# Side-chain swaps in an antibody Fv against an Aquipuribacter MGMT family protein

The target was an MGMT family protein from Aquipuribacter: MDEATLTEYEEAVLDVVDSVPPGRVTTYGRVASLLAGAGLGGSARTVGSVMSSHGAAVAWWRVCPVSGAAPAHPAEAVRRWADEGTPLRRADPRDPSAVRVDLASALSELHLPGWLAGR

The starting Fv, with heavy (HC) and light (LC) chains each numbered sequentially: VH: QVQLVQSGAEVKKPGASVKVSCKASGYTFTKVSINWVRQAPGQGLEWMGWIFSKYRKTNYAQKVQGRVTMTADTSTSTAYMDLRSLRSDDTAVYYCARLSFGLIGDGLTAKDVWGQGTTVTVSS VL: DIVMTQTPLSLSVTPGQPASISCKSSQSLLAWYGGNSLYWYLQKPGQPPQLLIYEASNRASGVPDRFSGSGSGTDFTLKISRVEAEDVGIYYCMQRLNWTRTFGQGTKVEIK

Backbone model:
Amino acid sequence: MDEATLTEYEEAVLDVVDSVPPGRVTTYGRVASLLAGAGLGGSARTVGSVMSSHGAAVAWWRVCPVSGAAPAHPAEAVRRWADEGTPLRRADPRDPSAVRVDLASALSELHLPGWLAGR
Amino acid sequence: QVQLVQSGAEVKKPGASVKVSCKASGYTFTKVSINWVRQAPGQGLEWMGWIFSKYRKTNYAQKVQGRVTMTADTSTSTAYMDLRSLRSDDTAVYYCARLSFGLIGDGLTAKDVWGQGTTVTVSS
Amino acid sequence: DIVMTQTPLSLSVTPGQPASISCKSSQSLLAWYGGNSLYWYLQKPGQPPQLLIYEASNRASGVPDRFSGSGSGTDFTLKISRVEAEDVGIYYCMQRLNWTRTFGQGTKVEIK
Repeated sequence: MDEATLTEYEEAVLDVVDSVPPGRVTTYGRVASLLAGAGLGGSARTVGSVMSSHGAAVAWWRVCPVSGAAPAHPAEAVRRWADEGTPLRRADPRDPSAVRVDLASALSELHLPGWLAGR
Repeated sequence: QVQLVQSGAEVKKPGASVKVSCKASGYTFTKVSINWVRQAPGQGLEWMGWIFSKYRKTNYAQKVQGRVTMTADTSTSTAYMDLRSLRSDDTAVYYCARLSFGLIGDGLTAKDVWGQGTTVTVSS
Repeated sequence: DIVMTQTPLSLSVTPGQPASISCKSSQSLLAWYGGNSLYWYLQKPGQPPQLLIYEASNRASGVPDRFSGSGSGTDFTLKISRVEAEDVGIYYCMQRLNWTRTFGQGTKVEIK
């Protein structure tokens, strides 16, 4: 994969995550599968690397591991989920790192960004 | 080819401000963040922050929070770093850089692009 | 903030001999996706830094195989199996976890 394709991959990840509506989530693997279907390489690991580098640029709390755990900064993630009405599994709110998104209720359909879908 | 070209050297007095520019070419400027890193004479590298202009987001290092503003002009593909209330220990070479996120397991290679550096001297 | 600590801060090496640089982080750099967000840079005299190692152990394109990185979590090592004159400069580790970047203090490598 050349440098232009790496830059395109990062943008695609961030745009897919940026399109997840409030109160909904997706997983790293589902983002990776969507992009693989569009001919972009990578895996859940690649998506995770992008999000670890620049996830603060988008609504990073809307992408999580399949466990539904906070991807980073558990206290902030829980606040963001609560603000948006994201379905959560019952957990002790005094331990934000133990809170989980109820993925069965919260998963969003994903869509390619328009600049990628139209090519 | 991808290039970052910075503005020329600056000499400033304590209390002043400096604004360093970083013009990008060879790629779509807004689609990748620009990082700012400085290096005082004889010292190590110090990350100052990044700007991701597509998403209108900045992230600053704690040490310079409150004194730095990073902006971008998308029409000229130019990033700016504005450092205020200068002190003598702000004397450094200031770099802009496009830092790759790096990939694992695909034979892909992370590639960084660095500007040439801008020397800022703060002296009384 | 994640603090990165390098040892030694200076290293004088006879040409052809090995060199080893340690980097320790104040918290684990092992991300949930299984990668270590640890990078090694070389800054040759008068030049900007250049990437040597990404994700703890992967050589960047064009980096000779005498450079190797290892480690996980909080403890990382860069090794040069046989130091050459062109390897002179300051070596930095850097973390990129959770949207920030922190460099170690640097290790100056010189030829004895």

All structures and effects on binding were computed, not measured, with each outcome reflecting how a structure prediction model judged the interface.

## HC Y to R at position 55 and F to L at position 101

In the starting design, the first reference, HC Y55 lay against target L14, D18, A57 and V58 and hydrogen-bonded to D15. HC F101 touched target L6, E10, S49 and V50.

Predicted affinity decreased. HC R55 formed salt bridges with target E11, D15 and D18, but HC L101 reached only target E10 and S53. Lost aromatic packing may have outweighed the new charge pairs.

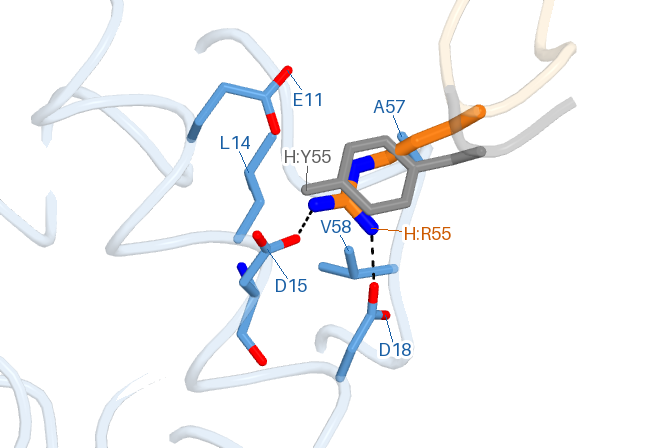
HC Y to R at position 55, old side chain gray and new orange, with target E11, D15 and D18 among the blue residues. The close-ups each come from a single predicted structure, whose polar contacts are dashed; the text counts only contacts that most of the models share.

## HC L to K at position 108 and LC W to M at position 99

HC L108 contacted target M1 and L6. LC W99 hydrogen-bonded to the backbone of target M51 and S52 and covered H54, G55, A56, W60, A72 and H73.

The swaps caused a large decrease in predicted affinity. The mutant could not be placed reliably on the target, so contacts offered no explanation. Removing a broad ring or putting charge beside nonpolar residues could each have contributed.

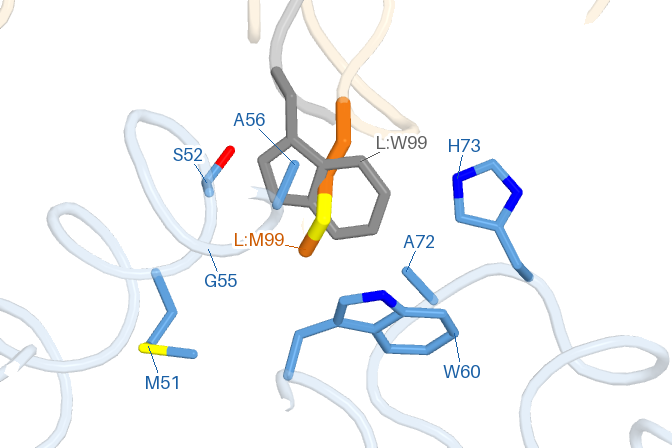
LC W to M at position 99, with target M51, S52, W60 and H73.

## HC Y to R at position 55 and LC W to F at position 99

The HC tyrosine beside target L14 and D15 again became arginine, while the LC tryptophan against target W60 and H73 became phenylalanine.

Predicted affinity was about the same, and the reference stayed. HC R55 paired with target D15 and D18. LC F99 lost the bond to target M51 but still reached W60 and H73, suggesting that a smaller ring could serve. Tolerance of arginine here pointed to HC L101 as the first mutant's likelier liability.

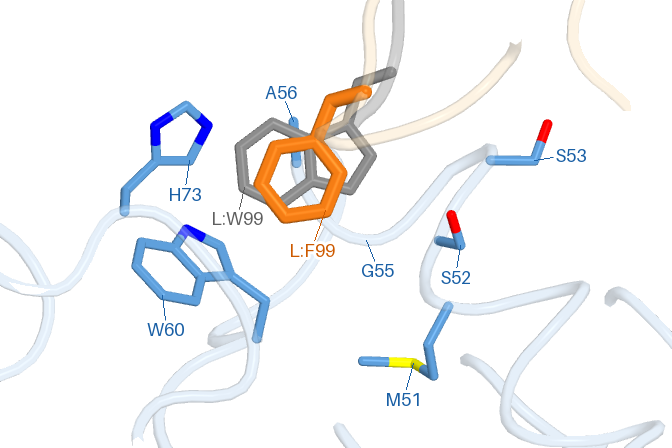
LC W to F at position 99, with target M51, W60 and H73.

## HC W to A at position 50 and K to L at position 57

HC W50 rested on target H54, A56 and A57, the last of which also touched HC K57.

This mutant's predicted affinity decreased. HC L57 still met target A57, but HC A50 made no stable contact and the Fv shifted. The tryptophan's bulk may have helped to seat it.

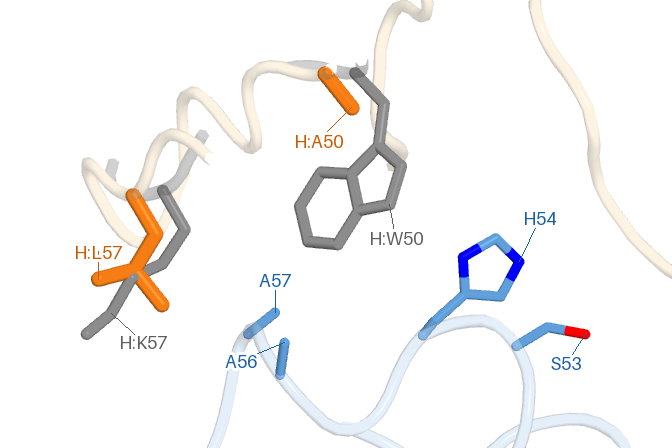
HC W to A at position 50 and K to L at position 57, with target H54, A56 and A57.

## HC F to D at position 101 and LC L to F at position 97

HC F101 sat among target L6, E10, S49 and V50, whereas LC L97 only grazed target S52.

A decrease in predicted affinity followed. The Fv moved, leaving HC D101 scarcely touching target S53 and H54, and LC F97 without a steady partner. A carboxylate probably suited this partly nonpolar site poorly, especially beside target E10.

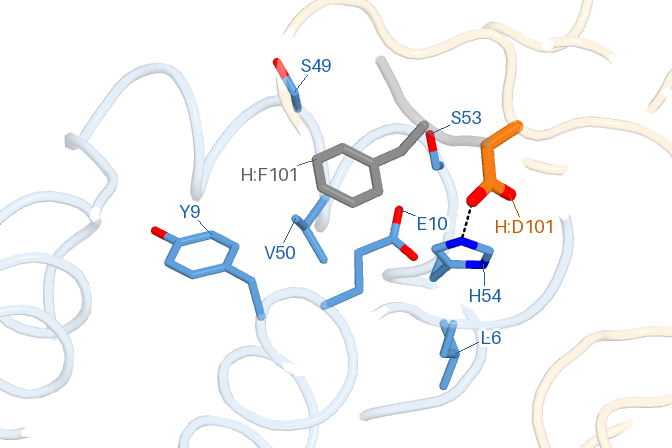
HC F to D at position 101, with target L6, E10, V50 and S53.

## HC F to L at position 52 and LC W to N at position 99

HC F52 contacted target L14, H54 and A57, and LC W99 spanned the target surface from G55 to W60 and H73.

Predicted affinity decreased sharply. HC L52 merely brushed target L14 and A57. LC N99 hydrogen-bonded to the backbone of target H54, G55 and A56 but no longer reached W60 or H73. New polar bonds apparently could not compensate for losing both rings.

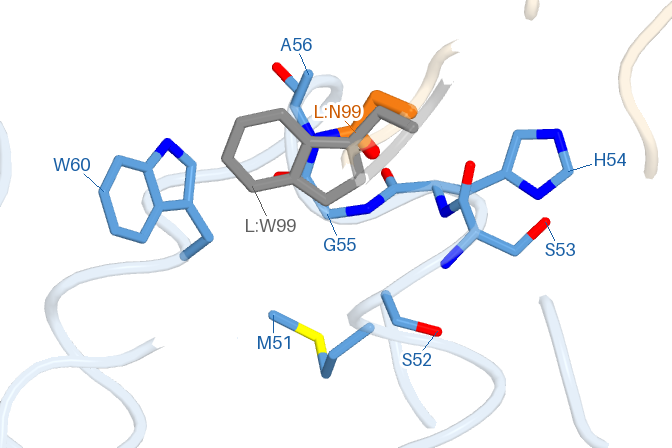
LC W to N at position 99, with target H54, G55, A56 and W60.

## HC S to Y at position 33 and F to W at position 101

HC S33 hydrogen-bonded to target H54, while HC F101 lay between target L6 and V50.

The pair left predicted affinity essentially unchanged and was not kept. In a shifted pose, HC Y33 retained the bond and HC W101 met target A4, S53 and H54. New contacts may have balanced those lost.

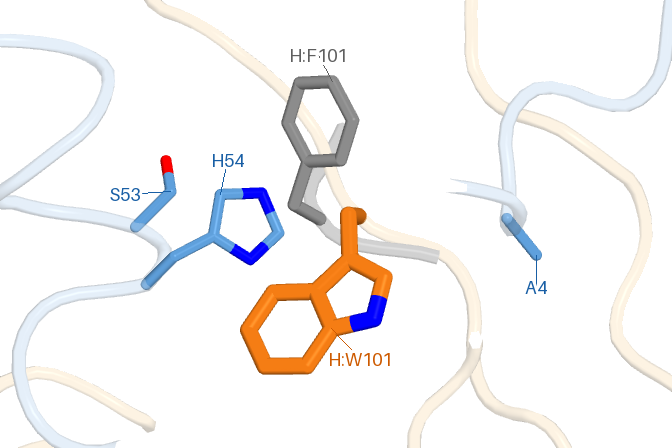
HC F to W at position 101, with target A4, S53 and H54 and the old binder laid onto the new pose.

## HC K to M at position 54 and K to L at position 57

HC K54 formed salt bridges with target E11 and D15, and HC K57 leaned on target A57.

With both lysines replaced, predicted affinity decreased. HC L57 preserved its contact, but HC M54 found no lasting partner. Lost charge pairing with the acidic helix was a plausible cause, although neither swap was tested alone.

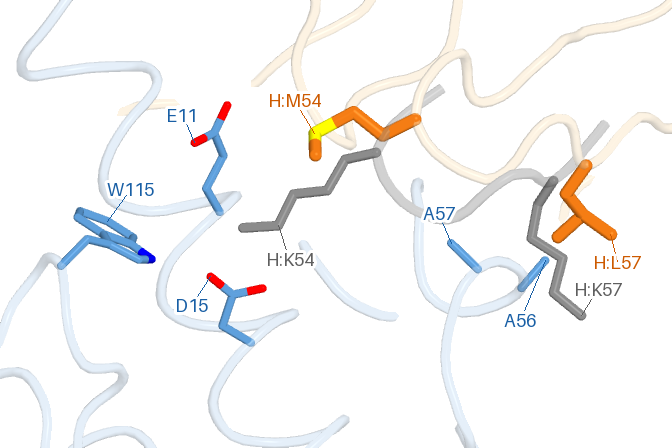
HC K to M at position 54 and K to L at position 57, with target E11, D15 and A57.

## HC S to T at position 33 and D to N at position 106

HC S33 both touched and hydrogen-bonded to target H54. HC D106 made only glancing contact with target G42 and T46.

Predicted affinity increased, and this mutant became the reference. HC T33 only skimmed target H54, while HC N106 hydrogen-bonded to the backbone of target G42. An amide can donate a hydrogen bond where a carboxylate cannot, which may have helped. Other contacts changed too, including a new bond from the HC F101 backbone to target E10, so the credit belonged to the pair.

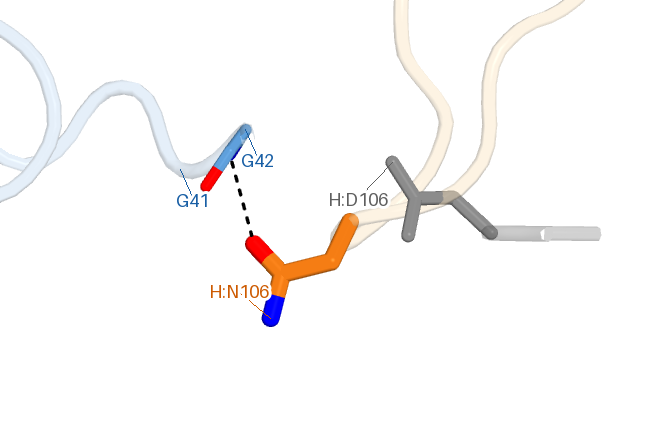
HC D to N at position 106, with target G41 and G42 and the old binder laid onto the new pose.

## HC L to F at position 103 and LC L to I at position 97

In the new reference, HC L103 nestled against target Y9, G41, G42 and T46. LC L97 grazed target S52.

There was a steep decrease in predicted affinity. LC I97 behaved much like leucine, but HC F103 retained only target Y9, and HC N106 lost its bond to target G42. The rigid ring probably fitted poorly beside this glycine loop.

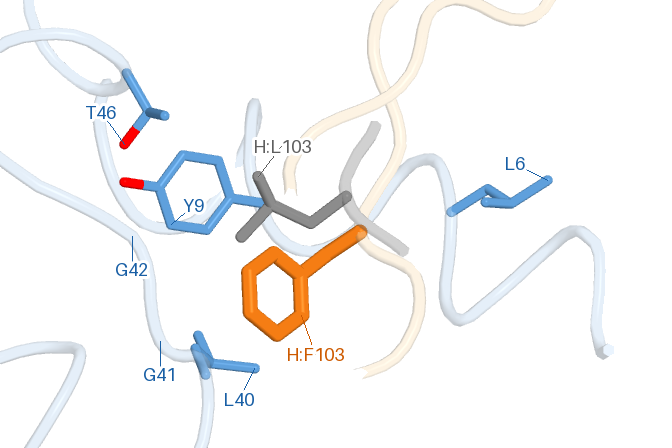
HC L to F at position 103, with target Y9, G41, G42 and T46.

## LC W to Y at position 32 and R to L at position 96

LC W32 covered target Y28, P65 and P71, and LC R96 lightly touched target S52 and S53.

Predicted affinity hardly moved, so the reference stood. LC Y32 kept only target P65, while LC L96 settled against target S53. Either the changes offset each other or these contacts mattered little.

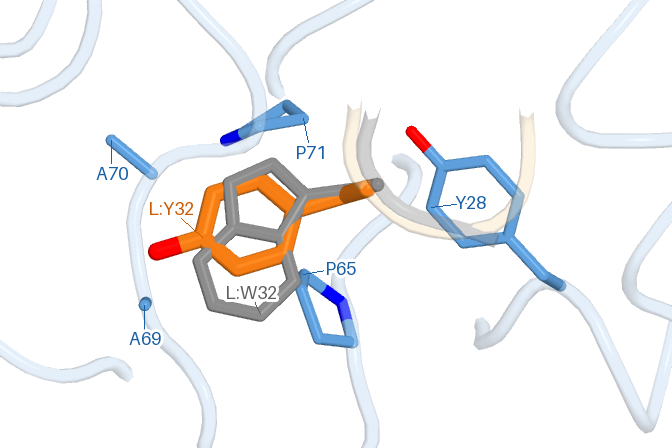
LC W to Y at position 32, with target Y28, P65 and P71.

## LC R to N at position 96 and R to W at position 101

LC R96 lay at the fringe of target S52 and S53, and LC R101 hydrogen-bonded to the backbone of target S53.

Together the swaps increased predicted affinity, and both entered the reference. LC N96 hydrogen-bonded to target S53, whereas LC W101 had no consistent target contact. Several contacts elsewhere disappeared, so the new bond was at best a partial explanation. Removing charge or reshaping the loop may have contributed.

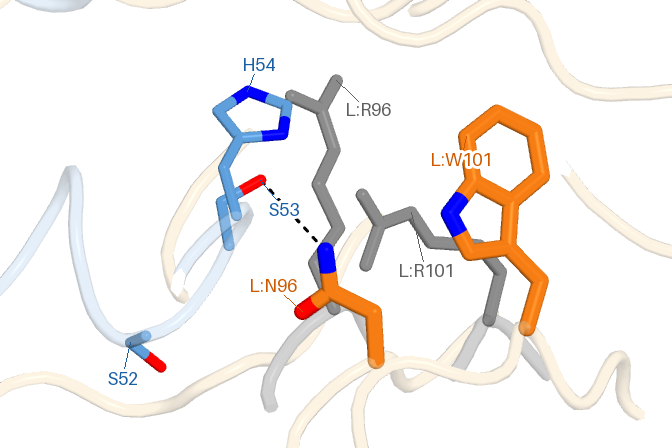
LC R to N at position 96 and R to W at position 101, with target S52, S53 and H54.

## HC N to T at position 106 and L to Y at position 108

HC N106 bonded to the backbone of target G42, and HC L108 now rested on target T46 and S49.

Predicted affinity decreased relative to the updated reference. HC T106 touched target T46 instead, and HC Y108 lay against target M1, T5 and L6. Threonine may have been too short for the bond, or tyrosine too large for the leucine's site.

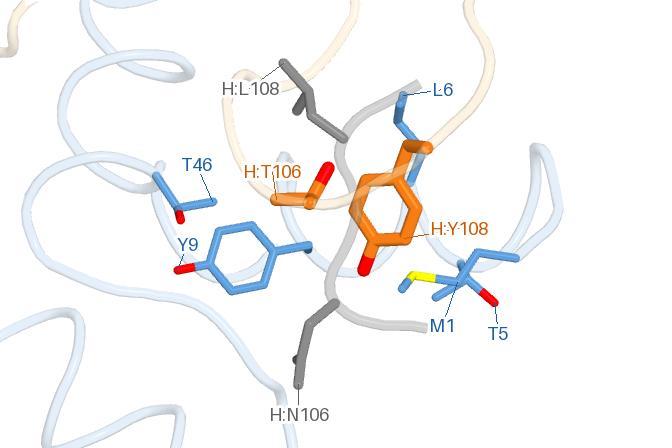
HC N to T at position 106 and L to Y at position 108, with target M1, T5, L6 and T46 and the old binder laid onto the new pose.

## HC Y to W at position 55 and N to Q at position 106

HC Y55 touched target L14, D18, A57 and V58 and bonded to both the side chain and backbone of D15. HC N106 held target G42.

The result was a decrease in predicted affinity. HC Q106 preserved the backbone bond, but HC W55 contacted only target D18. Losing the tyrosine's packing and hydrogen bonds seemed the likelier cause.

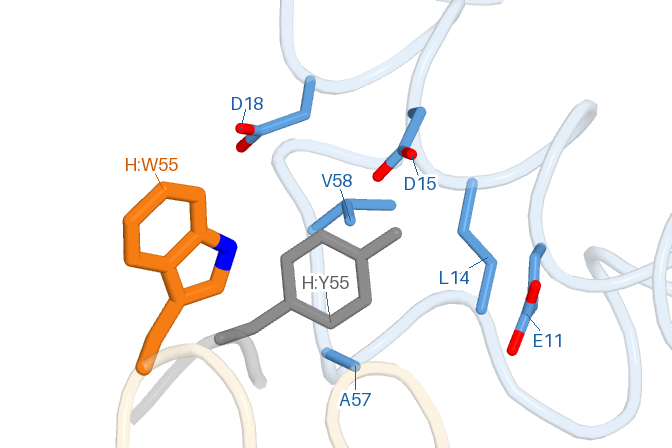
HC Y to W at position 55, with target L14, D15, D18 and V58.

## LC N to R at position 96 and L to F at position 97

LC N96 hydrogen-bonded to target S53, while LC L97 brushed target S52 and H73.

Predicted affinity held about level, and neither swap was adopted. The restored LC R96 also bonded to target S53, and LC F97 remained peripheral. Asparagine thus appeared dispensable, hinting that the swap at LC position 101 mattered in the earlier increase, though no mutant isolated it.

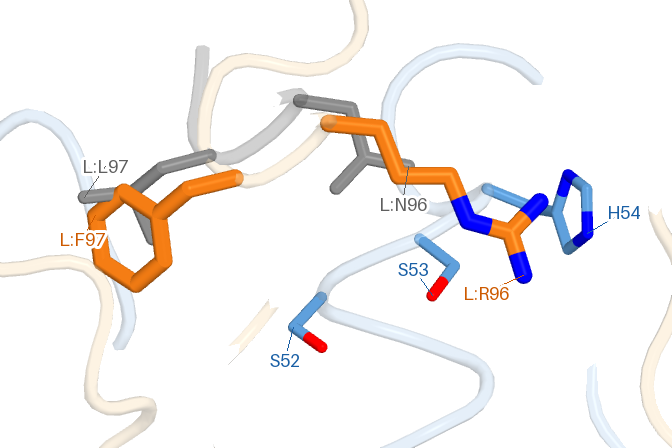
LC N to R at position 96 and L to F at position 97, with target S52, S53 and H54.

## What the predictions favored

The best design combined HC S to T at position 33, HC D to N at position 106, LC R to N at position 96 and LC R to W at position 101. Its predicted affinity showed a large increase over the start, and its interface was modelled with confidence.

Its sequence was: VH: QVQLVQSGAEVKKPGASVKVSCKASGYTFTKVTINWVRQAPGQGLEWMGWIFSKYRKTNYAQKVQGRVTMTADTSTSTAYMDLRSLRSDDTAVYYCARLSFGLIGNGLTAKDVWGQGTTVTVSS VL: DIVMTQTPLSLSVTPGQPASISCKSSQSLLAWYGGNSLYWYLQKPGQPPQLLIYEASNRASGVPDRFSGSGSGTDFTLKISRVEAEDVGIYYCMQNLNWTWTFGQGTKVEIK

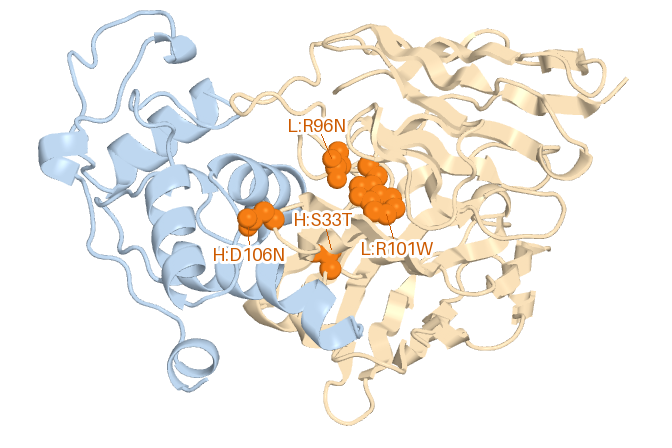
The final complex, with the target pale blue, the binder pale orange and side chains that differ from the start as orange spheres.

Because every mutant carried two swaps, preferences at single positions remained inferences. The predictions favored an aromatic ring at LC position 99 reaching target W60 and H73, with HC W50 and F52 covering target A56, A57 and L14. Along the target's acidic E11, D15 and D18, they favored a positive charge at HC position 54 and tyrosine, or possibly arginine, at HC position 55.

Around target G42 and T46, the preferred arrangement was leucine at HC positions 103 and 108 and an amide at HC position 106. Near target S53, it was an aromatic residue at HC position 101, with tryptophan replacing arginine at LC position 101. LC position 96 tolerated varied side chains.

The predictions disfavored mutants that removed the central rings, neutralized HC K54, placed charge at HC positions 101 or 108, or put bulkier rings at HC positions 55, 103 or 108. Extra hydrogen bonds and salt bridges did not rescue predicted affinity in the mutants that gave up the ring at HC position 101 or LC position 99.